An exposed β-strand poses a double problem for a binder: its backbone offers hydrogen bonds only to a well-aligned partner, while its side chains may be oily, polar or charged within a short span. The site on the terminal repeat-encoded protein is of this kind, built mostly of strands with a few loop residues, and the binder is a nanobody.

Target sequence: MKGLIIMCLKDLIEDYINQDKEIIITVTSTKVIIEADYDVICLPKSKIDIDDLKAYVYGFNRFNIEQIVLKGVE

Starting nanobody: QVQLQESGGGLVQAGGSLRLSCAASGRTDDLLHMGWFRQAPGKEREFVATINLISGSLYYTDSVKGRFTISRDNAKNTVYLQMNSLKPDDTAVYYCAANEFIYGPVTEPKNYDYWGQGTQVTVSS

Here is the predicted structure of the unmutated complex.
Amino acid sequence: MKGLIIMCLKDLIEDYINQDKEIIITVTSTKVIIEADYDVICLPKSKIDIDDLKAYVYGFNRFNIEQIVLKGVE
Amino acid sequence: QVQLQESGGGLVQAGGSLRLSCAASGRTDDLLHMGWFRQAPGKEREFVATINLISGSLYYTDSVKGRFTISRDNAKNTVYLQMNSLKPDDTAVYYCAANEFIYGPVTEPKNYDYWGQGTQVTVSS
């Protein structure tokens, strides 16, 4: 289940990037919050593979000219 | 669960300023956004401004950018709307709104679960 949810999140993030949106991802003790311009998705942290999400976000920055703004754990 | 209480509305001349307050009480630990909508007579409720209480992100409708500022008081679970350079078109009932979860735009009233009673702002020419 975590693998399916993270795949959907990656697709959503790609769609936001293709729309030229800035993305802020905030991870708290209980939540993952994804903000792209005026669109926001708030999900329980327990449903997300956080290490996979971090690796995806950091790997993305290797070659891009667009910026993903990550907010840290509160 | 969560109760919202607005204050600070009133009558002001064009070019003037008002500061609205919204205090949240009850089970406030899980609030994600707190913000403001407004409704003029005969019109639909429209988005004004909201703050993400977790990330600190600020959101404004275009017509108020540069004139209105949303802020919060961490100690009091209170959000403020500082309204400067007021215009007659800003006349409306202003509602505080809050949510805990969301899937979609912060500008959509149906994405907010908690609402205050509203406070009247009237801007005379």

Residues are numbered sequentially along each chain, without an antibody numbering scheme. All structures and binding effects here are model predictions, and experiments might show something different.

At the start, the nanobody's CDR3 loop pairs backbone to backbone with target Y38, V40 and C42. CDR2 gathers polar side chains around target E35, and CDR1 lies against target K31, I33, V40 and C42. Each variant is made from the best design so far and compared with it.

## Variant 1: F101W

F101, in CDR3, only grazes target K31 and C42. With tryptophan in its place, the modelled interface improves, and the swap is kept. W101 rests against target K31, C42, L43 and P44, so the larger ring system probably covers surface that phenylalanine cannot reach.

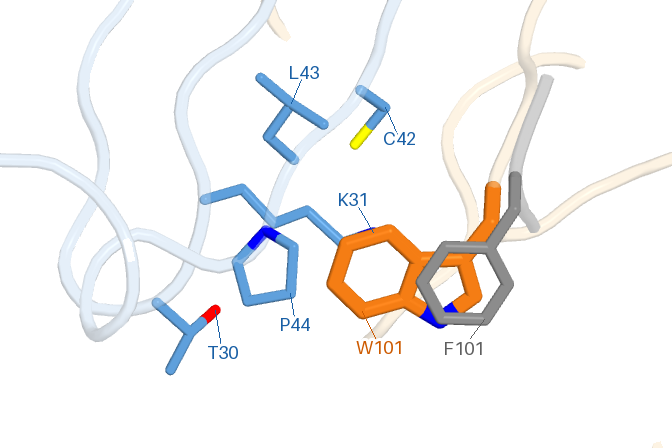
F101W beside target K31, C42, L43 and P44, with the old side chain gray, the new one orange and the target's residues blue. Here and below, any dashes link polar atoms that lie close in one sampled model; some don't hold up in repeat predictions, and the text doesn't count them.

## Variant 2: S55D and P105F

S55, in CDR2, hydrogen-bonds to target E35, while P105, in CDR3, brushes target Y38 and D39. The double variant ranks far worse and is dropped. The model finds no reliable way to place it. Aspartate might repel E35, or phenylalanine might disturb CDR3, but the two effects cannot be separated.

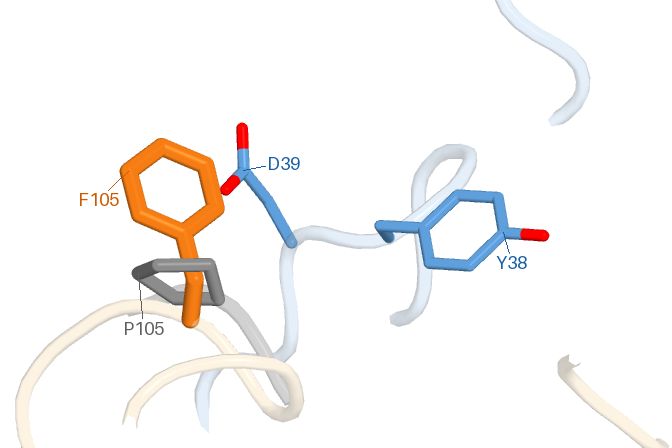
P105F near target Y38 and D39, with the variant laid onto the earlier design's pose.

## Variant 3: V106E and T107L

In CDR3, V106 makes a backbone hydrogen bond with target Y38 and lies against Y38 and V40; T107 also leans on Y38. Computed binding goes down sharply, and the pair is discarded. No dependable pose emerges. A charge on this largely nonpolar patch is a plausible cause, though the leucine may share the blame.

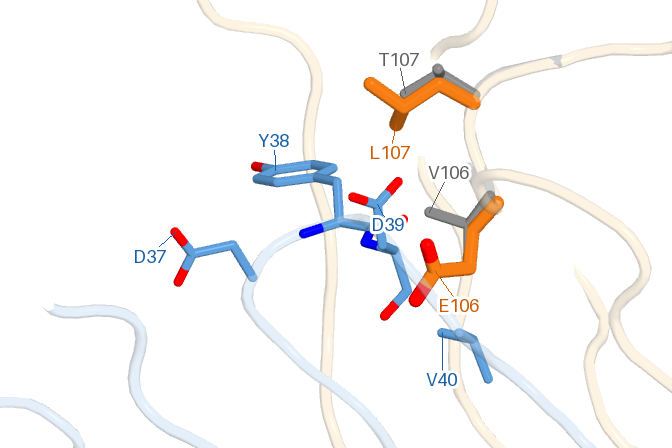
V106E and T107L near target Y38, D39 and V40, overlaid on the earlier design's pose.

## Variant 4: P105R

Here the binder's P105, in light contact with target Y38 and D39, becomes arginine. The variant ranks about the same, so proline stays. R105 forms a salt bridge with target D39, and binder I54 gains a backbone hydrogen bond to target K71. The cost of taking charged groups out of water may offset these gains.

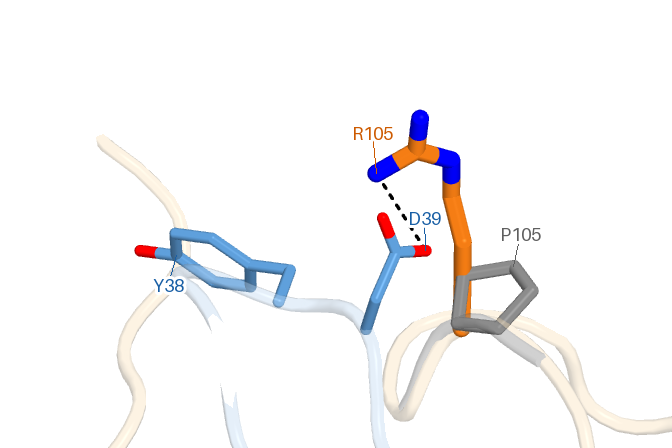
P105R next to target Y38 and D39.

## Variant 5: G104F

G104, in CDR3, pairs its backbone with that of target V40. With phenylalanine here, the nanobody is far less likely to bind, by the model, and glycine stays. The variant has no trustworthy pose. Such close backbone pairing probably leaves no room for a ring, or needs a conformation that glycine adopts easily.

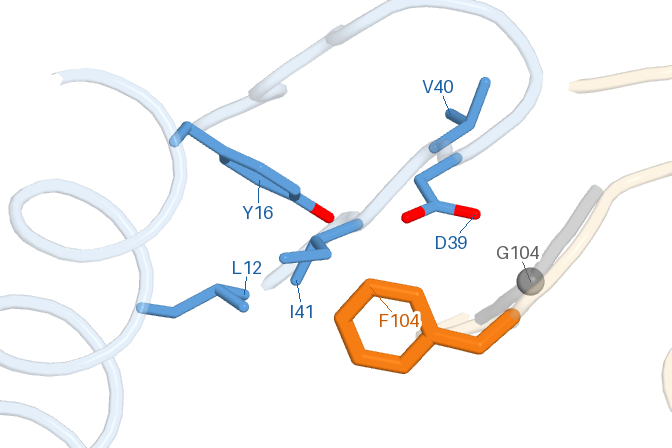
G104F with target L12, Y16, D39, V40 and I41.

## Variant 6: W101I

The binder's W101 spans target K31, C42, L43 and P44. When isoleucine replaces it, the modelled interface deteriorates severely, so tryptophan remains. I101 scarcely reaches target C42, and binder E100 loses a backbone hydrogen bond to target K31. Taken with the phenylalanine result, this suggests that a broad ring matters more than hydrophobicity alone.

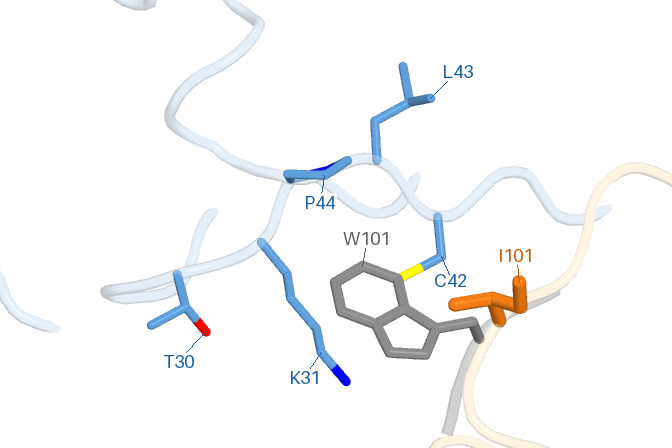
W101I beside target K31, C42, L43 and P44.

## Variant 7: V106A

This swap shortens binder V106, which touches target Y38 and V40 and pairs with the Y38 backbone. The modelled interaction gets weaker, and valine is retained. Alanine keeps the backbone bond but loses the packing, which suggests that valine's methyl groups make their own contribution.

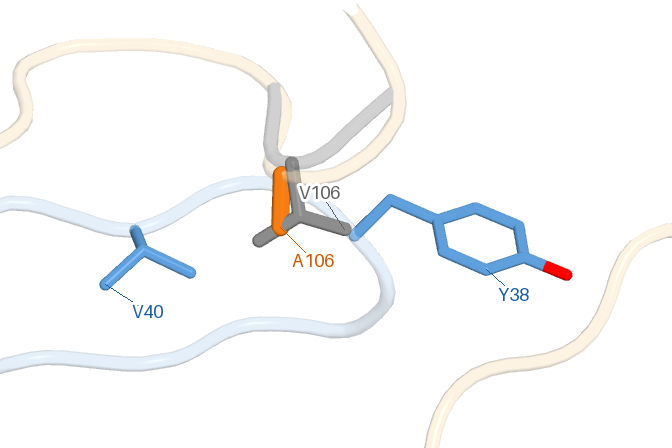
V106A facing target Y38 and V40.

## Variant 8: Y59F

Y59, in CDR2, hydrogen-bonds to target E35 and rests on target Y38. Removing its hydroxyl leaves computed binding essentially unchanged, and the swap is not adopted. F59 still lies on Y38. The lost bond seems dispensable, perhaps because binder N52, S55 and S57 also serve E35.

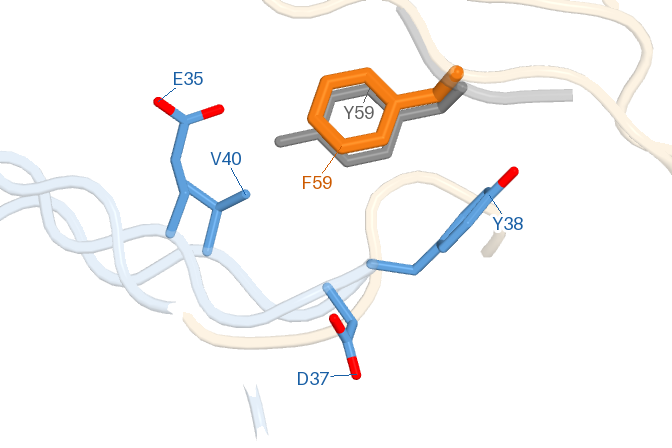
Y59F near target E35 and Y38.

## Variant 9: L32V and P105R

L32, in CDR1, sits against target I33 and C42, and binder P105 skims target Y38 and D39. Computed binding goes up, and both swaps are carried forward. V32 keeps leucine's contacts and adds target K31, while R105 again pairs with target D39. Since arginine alone made little difference, the compact valine probably matters, though it is not tested alone and may need its partner.

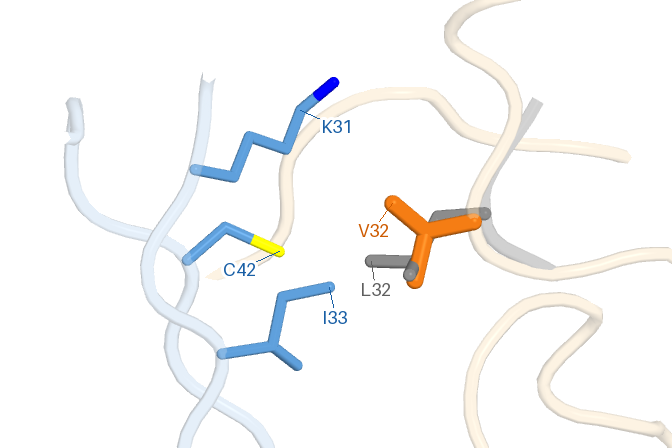
L32V against target K31, I33 and C42.

## Variant 10: N52V

N52, in CDR2, hydrogen-bonds to target E35. The valine variant ranks worse and is set aside. V52 touches E35 but cannot donate a side-chain hydrogen bond. Binder I54 shifts from target I33 to T28, and binder V32 and H33 lose their packing on target C42 and V40, respectively. The asparagine therefore seems to help seat both loops.

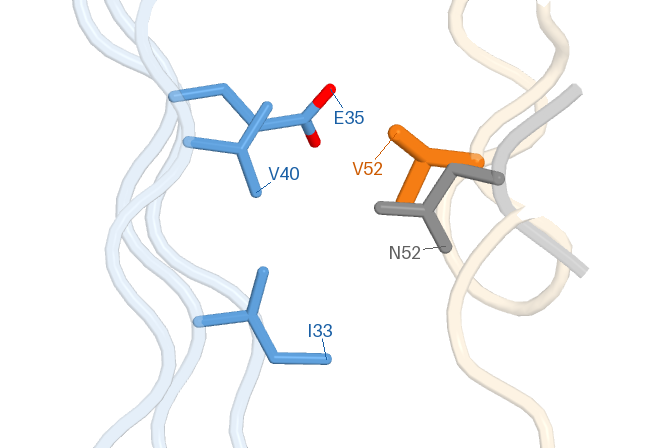
N52V with target I33, E35 and V40.

## Variant 11: I54P

I54, in CDR2, lies against target T26 and I33. On swapping it for proline, the modelled interaction gets stronger, and this becomes the best design so far. P54 contacts target T28 and I33. Binder D30 gains a hydrogen bond to target T30 and a salt bridge with target K31, and binder N52 settles against target E35. Proline's rigid ring may hold the loop in a shape that helps its neighbors fit.

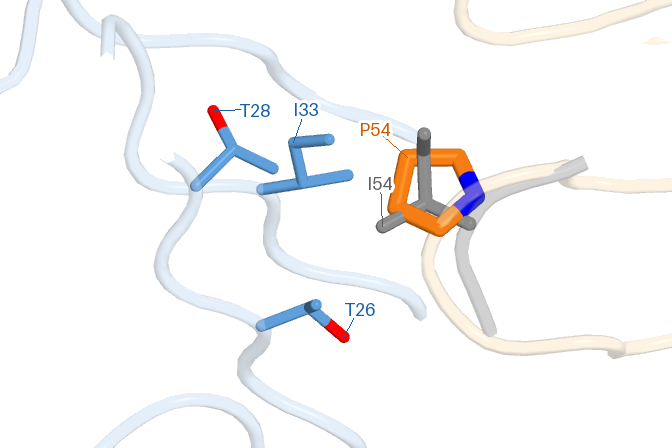
I54P beside target T26, T28 and I33.

## Variant 12: Y103I

Y103, in CDR3, rests on target I41. With isoleucine, the modelled interface is about as good as before, and tyrosine stays. I103 also contacts I41, so an aromatic ring appears unnecessary.

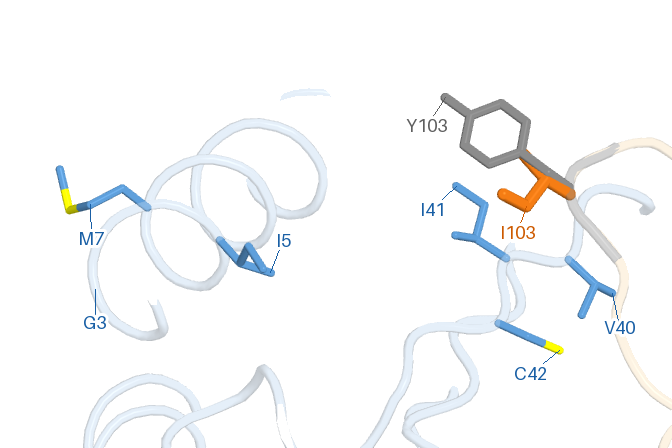
Y103I near target I5, M7 and I41.

## Variant 13: Y103F

Binder Y103, on target I41, now loses only its hydroxyl. Computed binding holds steady, and the swap is passed over. F103 keeps the I41 contact, implying that the hydroxyl adds little.

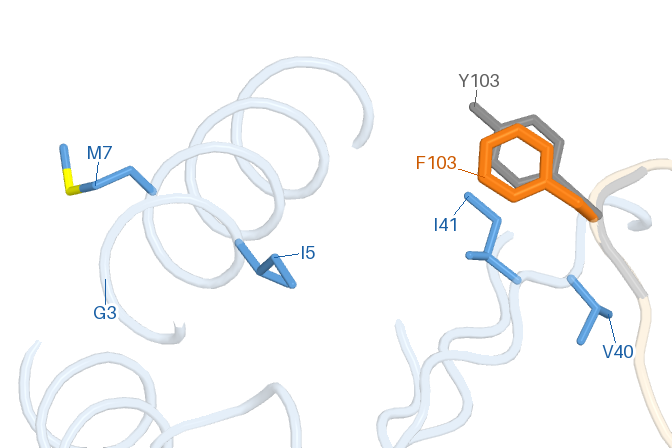
Y103F with target I5, M7 and I41.

## Variant 14: Y103G

Glycine removes the whole side chain that binder Y103 lays on target I41. This variant too ranks about level and is not kept. G103 only brushes target V40 and I41. The lost packing does not explain a level result; perhaps the backbone pairing on either side is enough to hold the loop.

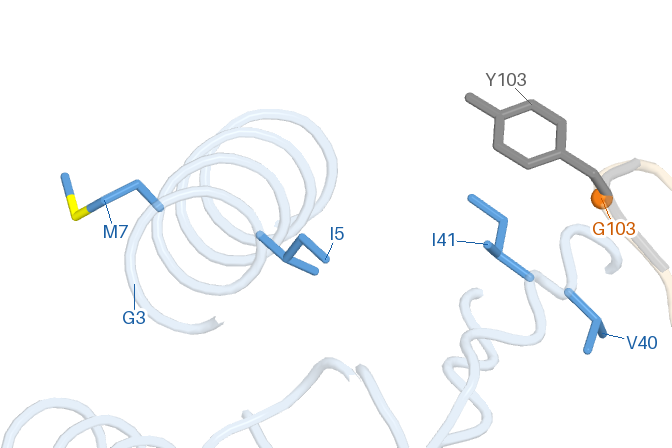
Y103G next to target V40 and I41.

## Variant 15: N52D and N111G

Binder N52 both hydrogen-bonds to and lies against target E35, whereas N111, in CDR3, has no lasting target contact. The modelled interaction gets much weaker, and both swaps are rejected. D52 puts a negative charge close to E35, G111 still makes no steady contact, and binder F47 now touches target Y38. Repulsion is the likeliest cause, although the glycine could also loosen CDR3.

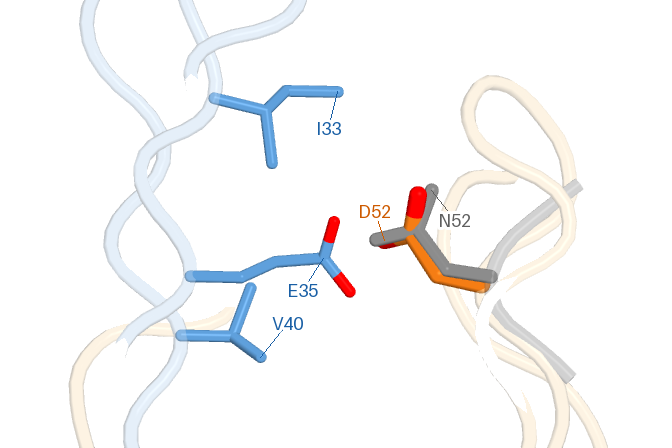
N52D near target I33, E35 and V40.

## Variant 16: D30E and S57T

D30, in CDR1, hydrogen-bonds to target T30 and holds target K31 through a backbone hydrogen bond and a salt bridge. S57, in CDR2, hydrogen-bonds to target E35. The pair leaves computed binding much the same and is not carried forward. All these bonds survive, and E30 adds packing on T30. Preserving the acid and the hydroxyl is probably what makes the swaps tolerable.

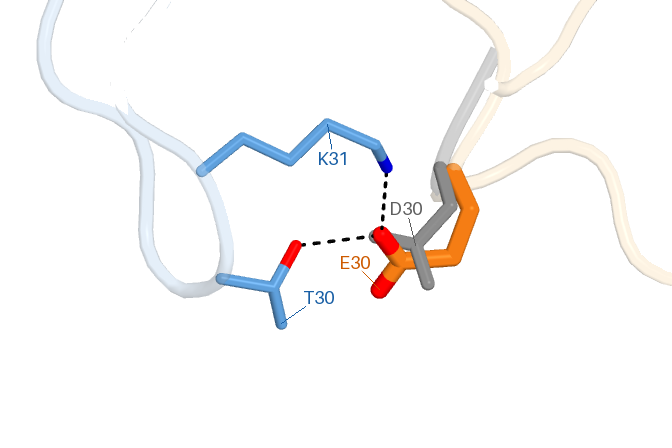
D30E beside target T30 and K31.

## Variant 17: K110H

K110, in CDR3, makes no consistent contact with the target. With histidine, the nanobody is about as likely to bind, by the model, and lysine stays. H110 is equally unengaged, which probably explains the indifference.

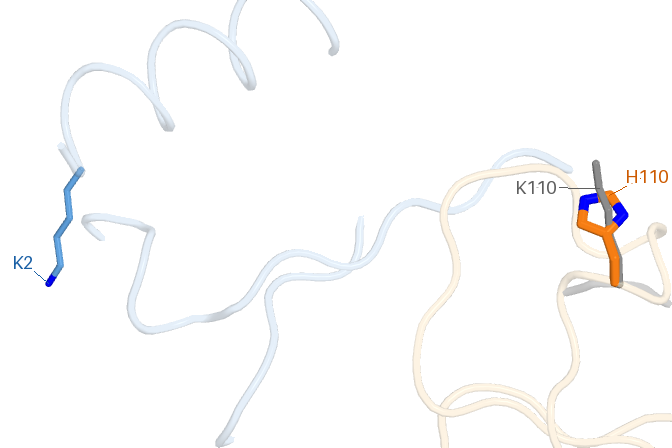
K110H shown with target K2.

## Variant 18: S55V

Binder S55 hydrogen-bonds to target E35 and also makes a backbone hydrogen bond to target K71. With valine, the modelled interface deteriorates, so serine remains. V55 touches target T26 but forms neither bond. Binder N52 also loses its hold on target E35, and binder D30 its bond to target T30. The serine hydroxyl appears to support a wider polar network.

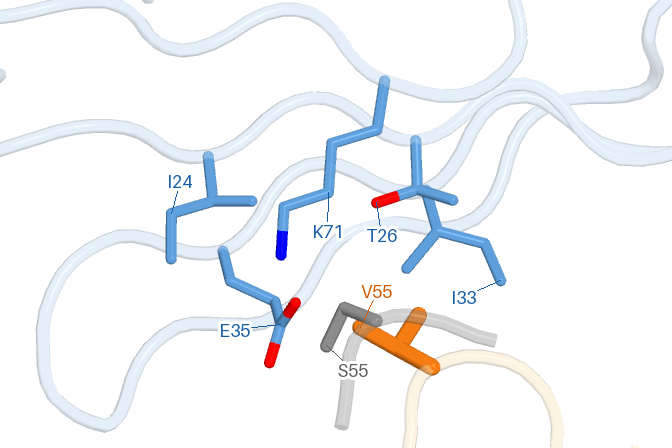
S55V among target T26, E35 and K71.

## What the predictions favor

The best design overall is variant 11, carrying L32V, I54P, F101W and P105R. It ranks far better than the starting nanobody, and the model is confident of its interface.

Final nanobody: QVQLQESGGGLVQAGGSLRLSCAASGRTDDLVHMGWFRQAPGKEREFVATINLPSGSLYYTDSVKGRFTISRDNAKNTVYLQMNSLKPDDTAVYYCAANEWIYGRVTEPKNYDYWGQGTQVTVSS

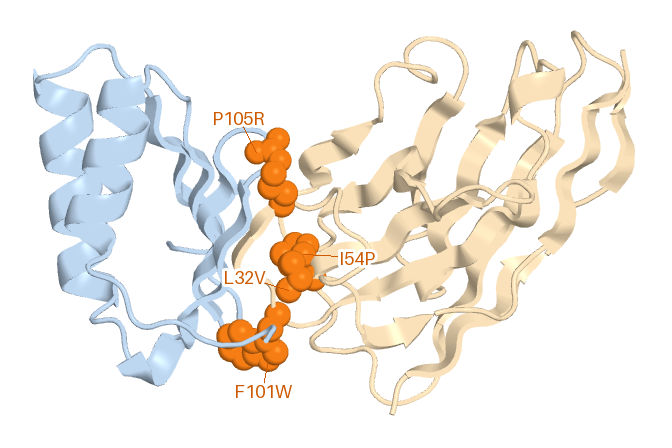
The final complex, with the target pale blue, the binder pale orange and the side chains that differ from the start as orange spheres.

The predictions favor a CDR3 whose backbone pairs with target Y38, V40 and C42, keeping glycine at binder position 104 and a nonpolar side chain with valine's bulk at 106. Position 101 does best with tryptophan, spread across target K31, C42, L43 and P44. Near target I33, they favor proline at binder position 54 and valine at 32, the latter seen only together with arginine at 105, opposite target D39.

Target E35 is best met by neutral hydrogen-bond donors, especially binder N52 and S55. Either acid appears to suit binder position 30, near target K31, while positions 103 and 110 and the hydroxyl of Y59 leave room for change. The things to avoid are a smaller side chain at 101 or 106, a bulky one at 104, and nonpolar swaps at 52 or 55. Acids at 52, 55 and 106 also look risky, although each is tested only alongside another swap.